# Antibody Fv variants against bacterial small ribosomal subunit protein bS18

Target sequence: MQKKRKPRKLPPVKTNDPFVKAGTQPTYKQPEELAPYLSDRGKIMPKSRTGLTAKTQRRLAREVKRARHLALLPFVSGQR

Starting Fv, numbered sequentially along each chain: VH: EVKLEESGGGLVQPGGSMKLSCVASGITFGLYAMSWVRQSPEKGLEWVAEIGKESTGGATHYAASVKGRFTISRDDSKSSVYLQMNNLRPEDTGIYYCTTGNRVLRALHYWGQGTSLTVSS VL: DIVLTQSPASLAVSLGQRATISCRASESLIKKGITLLNWFQQRPGQPPKLLIYAAAHLYSGVPARFSGSGSGTDFSLNIHPMEEDDTAMYFCQQSSDYPFTFGGGTKLEIK

Folding the sequences together gives this model.
């Protein structure tokens, strides 16, 4: 019998928005700044996991989609 | 500003044990995979271990040279990553850095200043 | 394990000229359409610092005189114009497959 567990549901992280603190916004031109907010499969993580403000979270989603279209970030993978 | 601070290094005899710690500040720690990389004059830079995000199960990976002797772990409530090192050998001597990464772009973004480990009689 | 071979081991370059450092991988570093080759700079007494990721993408805050190129197995780091502050060790590193591996390093200095 295999012993496999799904990841535990984690409590929401505290708000910590480095874009607001720096006076910047997420941009597709800096994919390394977007990547931490993606899951291992490349899905955009929910706001409860990212700790971003609502405004930054919406901007992140748009810029990640642009980065995927421009082949700067991978599309979501269902494989593995 | 992001800071990673390693601690726990020192002098230890062959066959001994040591635990390294790394505390992160200025980031949302749960967003990052964490790695240990060591450096010695003889072998240069050598990746040692990685632990994934807790939210995705915290999968671990090890270099063949340390597998079975070293254990990477994390405590996100303390923004910390650890490396338990058992059955130490002289070739484990070096400076140990903790680093951040992610599985999407797999780049090692932030680095600590390192902590020195010497394994010698 | 993927072996990364850097050349040259040591390089001296005059101020303002071009420095080129090569890295060859024992197998392709392309995974899911991303080329997983990184470049690091290490000045004496400091930890490595990320310069380039995904073979050619400049890391935030790194001067534009650094550039990366290559595909598959053959990669280059270029520095132009060479400045005094660029005296350092340079390492390539692959993250396409475990264990992640580093090149042996190239010492770059002013001629």
């Amino acid at each position: 019998m295999q012993k496999k567990r799904k990841p535990r549901k984690l409590p929401p992280v505290k708000t910590n928005d480095p874009f607001v603190k720096a006076g910047t916004q997420p941009t597709y031109k800096q994919p390394e700044e977007l990547a931490p907010y993606l899951s291992d499969r490349g899905k955009i993580m929910p706001k409860s996991r990212t700790g971003l403000t609502a405004k930054t979270q919406r901007r992140l989603a748009r810029e990640v989609k642009r980065a995927r279209h421009l082949a700067l970030l991978p599309f979501v993978s269902g494989q593995r | 500003e992001v800071k990673l601070e390693e601690s726990g290094g020192g002098l230890v005899q062959p066959g001994g044990s040591m635990k390294l710690s790394c505390v992160a500040s200025g980031i949302t720690f749960g967003l990052y995979a964490m790695s240990w990389v060591r450096q010695s004059p003889e072998k240069g830079l050598e990746w040692v271990a990685e632990i994934g995000k807790e939210s995705t199960g915290g999968a671990t990976h090890y270099a063949a040279s340390v597998k079975g002797r070293f254990t990477i772990s994390r405590d996100d409530s303390k923004s910390s990553v650890y490396l338990q090192m058992n059955n130490l050998r002289p070739e484990d001597t070096g400076i140990y850095y903790c680093t951040t990464g992610n599985r999407v772009l797999r780049a090692l973004h932030y680095w600590g200043q390192g902590t020195s480990l010497t394994v010698s009689s | 394990d993927i072996v990364l071979t850097q050349s040259p081991a040591s390089l001296a370059v005059s101020l303002g000229q071009r420095a080129t450092i090569s890295c060859r991988a024992s197998e392709s570093l392309i995974k899911k359409g991303i080329t997983l080759l990184n470049w690091f700079q290490q000045r004496p007494g400091q930890p490595p610092k990320l310069l380039i990721y995904a073979a050619a993408h400049l890391y935030s805050g790194v001067p534009a005189r650094f550039s990366g190129s290559g595909s598959g197995t053959d990669f280059s780091l270029n520095i132009h114009p060479m400045e005094e502050d660029d005296t350092a060790m340079y390492f390539c590193q692959q993250s396409s497959d475990y264990p992640f591996t580093f090149g042996g390093g190239t010492k770059l200095e002013i001629k």

All structures and effects on binding described here, however plausible, were predicted rather than measured.

## Heavy Asp103 and Glu106

Aspartate in place of heavy Arg103, with glutamate in place of heavy Arg106, scored below the starting design, which remained the incumbent. Position 103 still lay against target Asp40, and position 106 had no stable partner in either form. Setting an acid beside Asp40 was probably unfavorable.

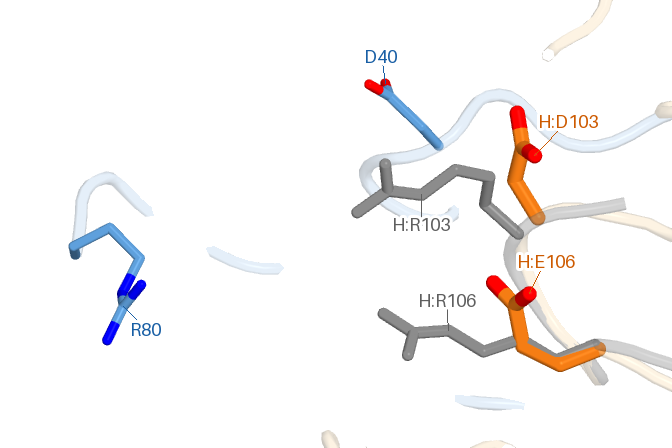
Heavy Asp103 and Glu106 with target Asp40 and Arg80, showing old side chains in gray, new ones in orange and target residues in blue. Dashes in these pictures mark polar contacts in a single prediction; the text goes by what most predictions agree on, which may be fewer bonds.

## Heavy Gly104 and light Asn59

With glycine in place of heavy Val104 and asparagine in place of light Tyr59, the variant scored below the incumbent. Valine had nestled against target Leu38 and Pro74, and tyrosine against target Glu32. The smaller residues only grazed these partners, suggesting a cost in lost packing.

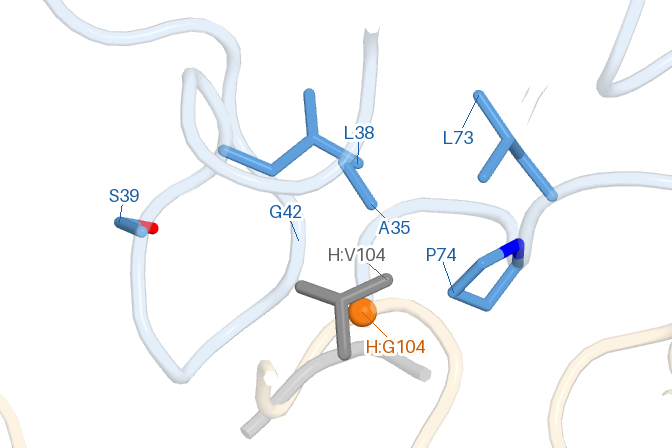
Glycine in place of heavy Val104, with target Leu38 and Pro74.

## Heavy Arg104 and light Asp32

Arginine in place of heavy Val104 and aspartate in place of light Lys32 together scored below the incumbent. Arginine kept valine's partners and added hydrogen bonds to target Ser77 and the Phe75 backbone, while light position 32 stayed peripheral. The contacts did not explain the decline.

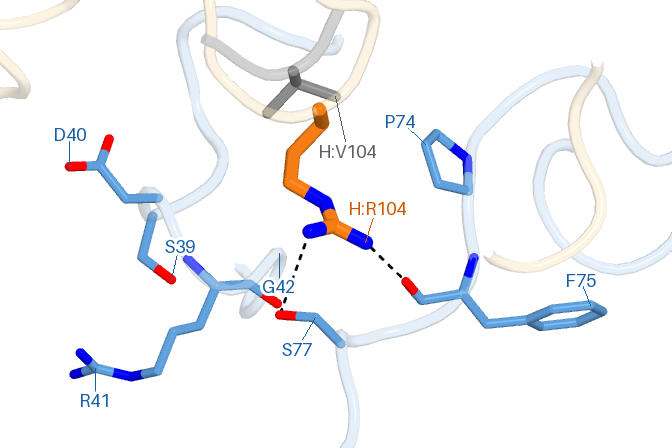
Arginine in place of heavy Val104, with target Pro74, Phe75 and Ser77.

## Heavy Ile31 and light Lys53

A variant carrying isoleucine in place of heavy Leu31 and lysine in place of light Tyr53 scored below the incumbent. Isoleucine preserved the packing on target Pro36, Tyr37 and Met45. Lysine exchanged tyrosine's hydrogen bonds to the side chain and backbone of target Glu32 for a salt bridge, possibly a poor trade.

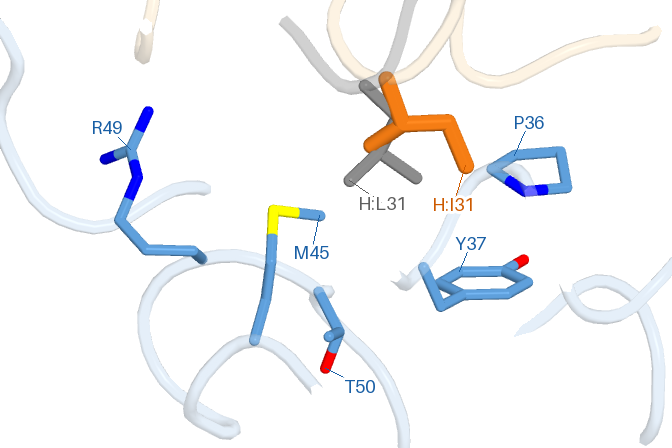
Isoleucine in place of heavy Leu31, with target Pro36, Tyr37 and Met45.

## Light Lys53 and Asn60

Lysine in place of light Tyr53, now with asparagine in place of light Ser60, scored below the incumbent. Lysine paired with target Glu32 but lacked the ring's packing on target Pro31 and Glu32, and position 60 lost its backbone hydrogen bond to Glu32. Charge pairing apparently did not compensate.

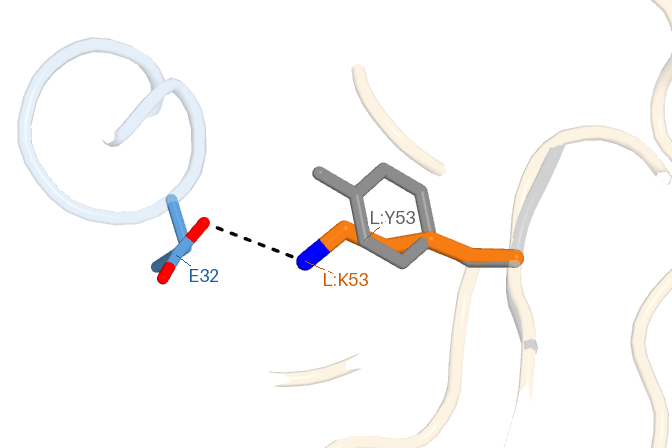
Lysine in place of light Tyr53, with target Glu32 and the old binder laid onto the new pose.

## Heavy Tyr28 and Tyr105

Tyrosine in place of both heavy Thr28 and heavy Leu105 scored far below the incumbent. Threonine had hydrogen-bonded to target Asn16, and leucine had sat among target Pro31, Glu32, Ala35 and Leu73. A polar ring may have fitted that patch badly, but the complex could not be modelled reliably.

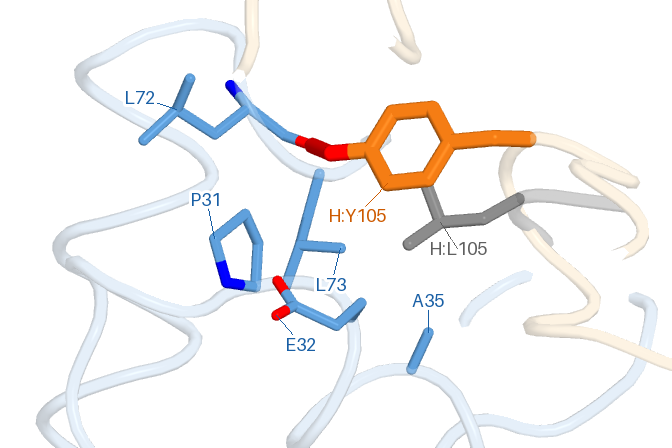
Tyrosine in place of heavy Leu105, with target Pro31, Ala35 and Leu73.

## Heavy Val55 and Trp105

With valine in place of heavy Ser55 and tryptophan in place of heavy Leu105, the design scored below the incumbent. Valine rested on target Leu10 and Arg49, whereas serine had made little contact, and tryptophan kept leucine's partners. No lost contact explained the result, although the bulky ring may have caused crowding.

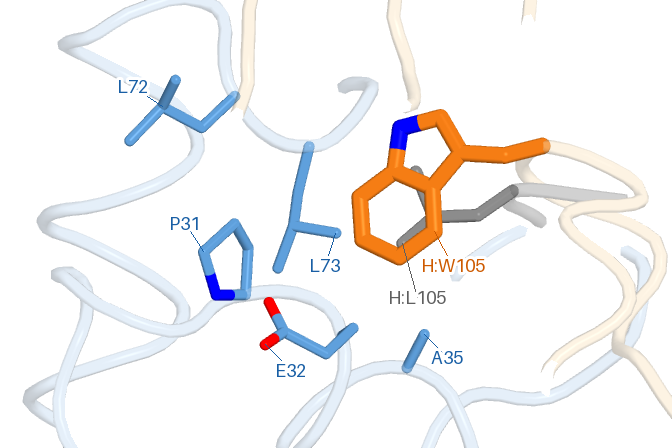
Tryptophan in place of heavy Leu105, with target Pro31, Ala35 and Leu73.

## Heavy Asp28 and Gly32

Aspartate in place of heavy Thr28 and glycine in place of heavy Tyr32 scored below the incumbent. Threonine's bond to target Asn16 and tyrosine's packing on target Pro36 disappeared, as did heavy Lys53's bond to the Pro36 backbone. Aromatic rings stack well on proline, so removing this one plausibly contributed.

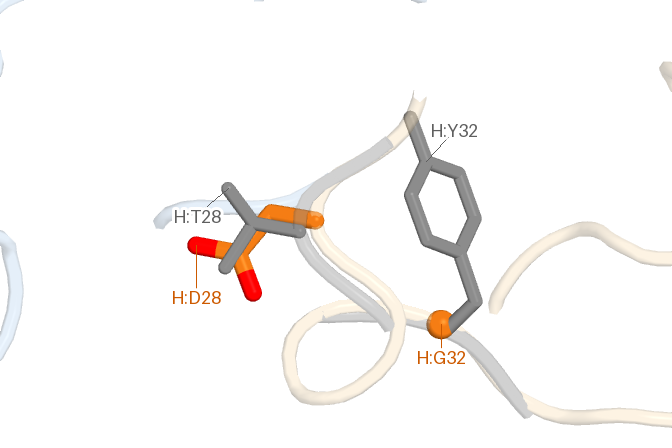
Heavy Asp28 and Gly32, with the old binder laid onto the new pose.

## Heavy Lys31 and Ile102

The variant with lysine in place of heavy Leu31 and isoleucine in place of heavy Asn102 scored far below the incumbent. Leucine had covered target Pro36, Tyr37 and Met45, and asparagine had touched target Ala35. A charge on leucine's largely nonpolar patch may have been costly, but no dependable pose emerged.

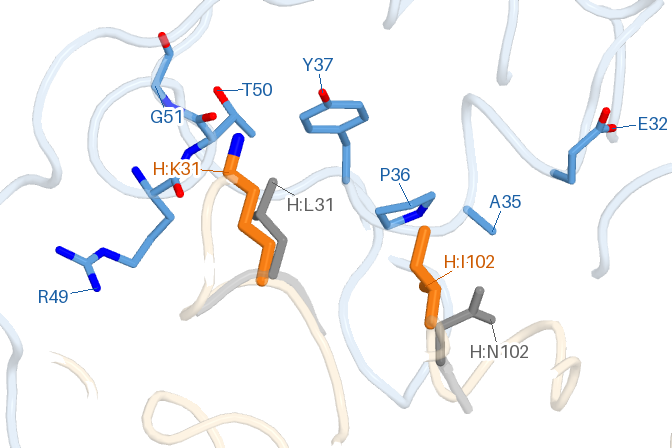
Heavy Lys31 and Ile102 laid onto the earlier design's pose, with target Ala35, Pro36 and Tyr37.

## Heavy Tyr28 and light Arg53

Tyrosine in place of heavy Thr28, combined with arginine in place of light Tyr53, scored below the incumbent. Position 28 traded its bond to target Asn16 for packing on target Val13. Arginine formed a salt bridge with target Glu32 but gave up tyrosine's packing and hydrogen bonds, again suggesting that charge was an inadequate substitute.

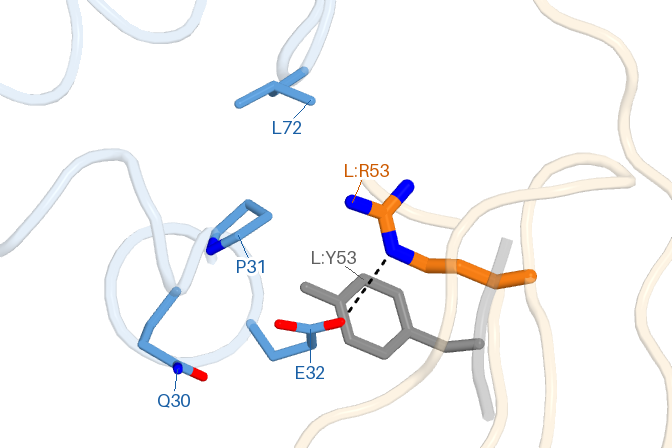
Arginine in place of light Tyr53, with target Pro31 and Glu32.

## Heavy Arg32 and Ala103

With arginine in place of heavy Tyr32 and alanine in place of heavy Arg103, the variant scored far below the incumbent. Their respective contacts with target Pro36 and Asp40 became marginal, and hydrogen bonds to target Asn16 and Glu32 vanished elsewhere. Either change could have driven the decline.

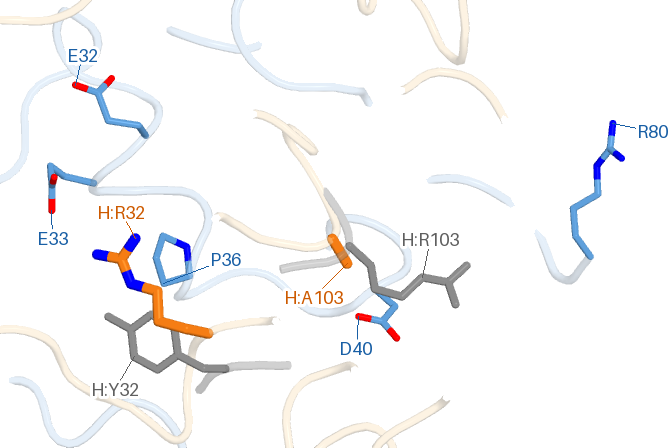
Heavy Arg32 and Ala103, with target Pro36 and Asp40.

## Heavy Asp32 and Phe105

Aspartate in place of heavy Tyr32 and phenylalanine in place of heavy Leu105 scored far below the incumbent. The changes removed the ring that had met target Pro36 and enlarged the residue that had faced target Ala35 and Leu73. The resulting pose was too uncertain to interpret.

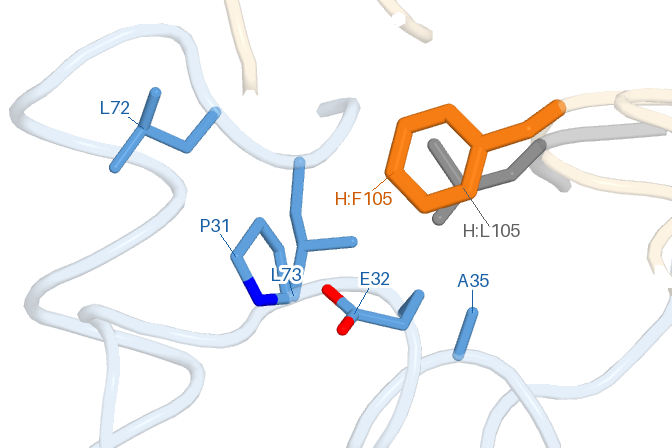
Phenylalanine in place of heavy Leu105, with target Pro31, Ala35 and Leu73.

## Heavy Met102 and Asn103

A design with methionine in place of heavy Asn102 and asparagine in place of heavy Arg103 scored below the incumbent. Methionine extended the packing from target Ala35 to Glu32 and Pro36, and position 103 switched from packing to hydrogen bonding with target Asp40. Losing the positive charge, or heavy Leu105's contact with target Pro31, may have outweighed these additions.

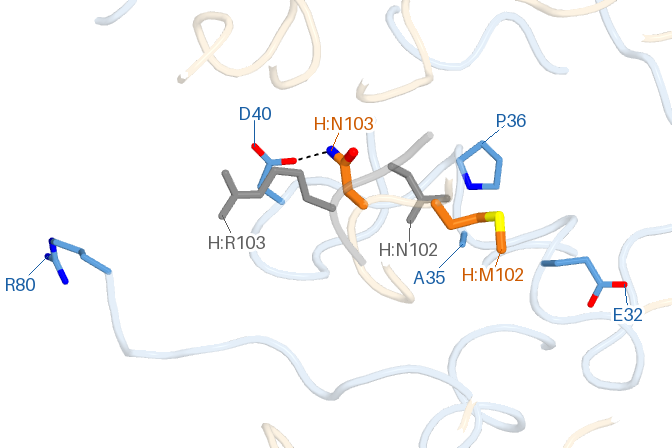
Heavy Met102 and Asn103, with target Ala35, Pro36 and Asp40.

## Heavy Asp103 and light Trp53

Aspartate in place of heavy Arg103, with tryptophan in place of light Tyr53, scored far below the incumbent. Aspartate brought a like charge close to target Asp40, which lost its bond to heavy Thr56. Tryptophan retained the packing on target Pro31 and Glu32 without tyrosine's hydrogen bonds. Repulsion and lost bonds probably both mattered.

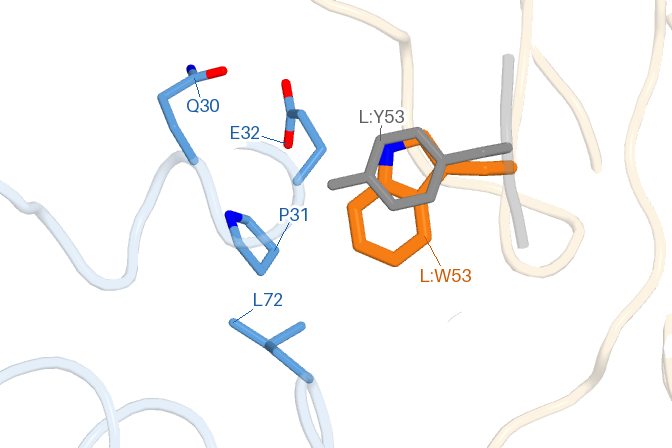
Tryptophan in place of light Tyr53, with target Pro31 and Glu32.

## Light Tyr31 and Phe34

With tyrosine in place of light Lys31 and phenylalanine in place of light Ile34, the variant scored above the incumbent, and both changes were carried forward. Isoleucine had rested only on target Pro74, whereas phenylalanine also covered target Ala71, Leu72 and Leu73, a nonpolar stretch suited to a broad ring. Light Ser60 gained hydrogen bonds to target Glu32 and Glu33. Light position 31 had no stable partner before or after, making phenylalanine the likelier, though unproven, cause.

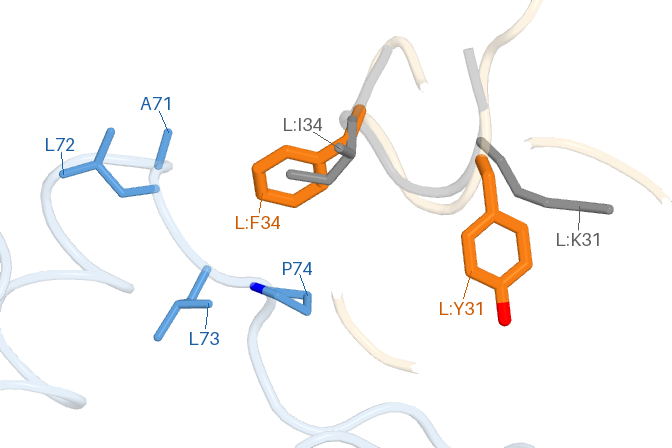
Light Tyr31 and Phe34, with target Ala71, Leu72, Leu73 and Pro74.

## Light Ile34 and Ile58

Isoleucine in place of both light Phe34 and light Leu58 scored below the new incumbent. Position 34 kept target Leu73 and Pro74 but no longer reached Ala71 or Leu72, and position 58 lost a faint contact with target Glu32. This supported a role for the ring without isolating it.

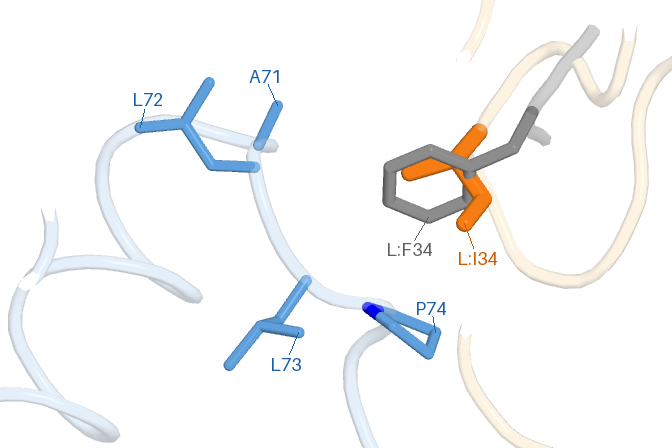
Isoleucine in place of light Phe34, with target Ala71, Leu72, Leu73 and Pro74.

## Heavy Ser56 and light Arg32

Serine in place of heavy Thr56 and arginine in place of light Lys32 scored above the incumbent, and both were retained. Lysine had hydrogen-bonded to target Ser77. Arginine instead bonded to the backbones of target Asp40, Arg41 and Phe75 while lying against Pro74 and Ser77, a role suited to its donor-rich guanidinium group. Serine stayed against target Asp40, with the hydrogen bond moving from that residue's side chain to its backbone. Either change could have helped.

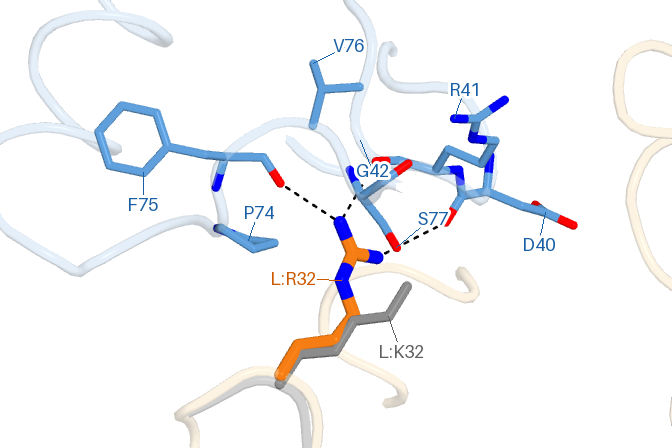
Arginine in place of light Lys32, with target Asp40, Arg41, Phe75 and Ser77.

## Heavy Tyr109 and light Arg57

The variant with tyrosine in place of heavy His109 and arginine in place of light His57 scored about level with the incumbent and was not adopted. Tyrosine pressed against target Glu32, which histidine had only brushed. Arginine kept the packing on target Pro31 and added a bond to the target Lys29 backbone. The extra contacts brought no clear predicted benefit.

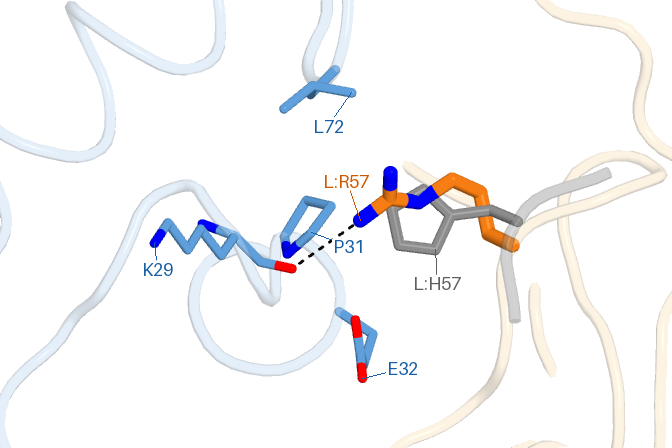
Arginine in place of light His57, with target Lys29 and Pro31.

## Final design: heavy Ser56 with light Tyr31, Arg32 and Phe34

The best design scored far above the starting Fv, and its interface was predicted with confidence.

Final sequence: VH: EVKLEESGGGLVQPGGSMKLSCVASGITFGLYAMSWVRQSPEKGLEWVAEIGKESSGGATHYAASVKGRFTISRDDSKSSVYLQMNNLRPEDTGIYYCTTGNRVLRALHYWGQGTSLTVSS VL: DIVLTQSPASLAVSLGQRATISCRASESLIYRGFTLLNWFQQRPGQPPKLLIYAAAHLYSGVPARFSGSGSGTDFSLNIHPMEEDDTAMYFCQQSSDYPFTFGGGTKLEIK

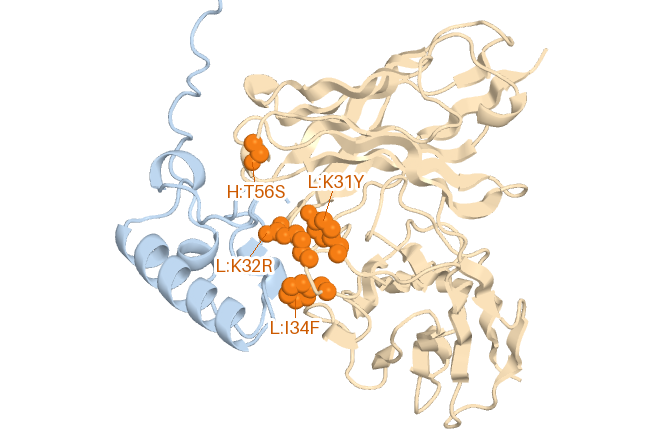
The final complex, with the target in pale blue, the binder in pale orange and side chains that differ from the start as orange spheres.

The predictions favored nonpolar side chains on the target's nonpolar patches: an aromatic ring at light 34 over target Ala71 to Pro74, valine at heavy 104 against target Leu38 and Pro74, and leucine at heavy 105 against target Pro31, Ala35 and Leu73. Heavy Leu31 and Tyr32 supplied similar packing around target Pro36. The favored polar partners were light Arg32 for the target backbone, heavy Arg103 and Ser56 for target Asp40, and light Tyr53 and Ser60 for target Glu32. Heavy Arg103 formed a salt bridge with Asp40 in the final model.

Because changes came in pairs, these individual preferences remained inferences. Within that limit, the predictions argued against an acid at heavy 103, aromatic rings at heavy 105, a charge at heavy 31 or 32, glycine at heavy 32 or 104, and lysine, arginine or tryptophan in place of light Tyr53.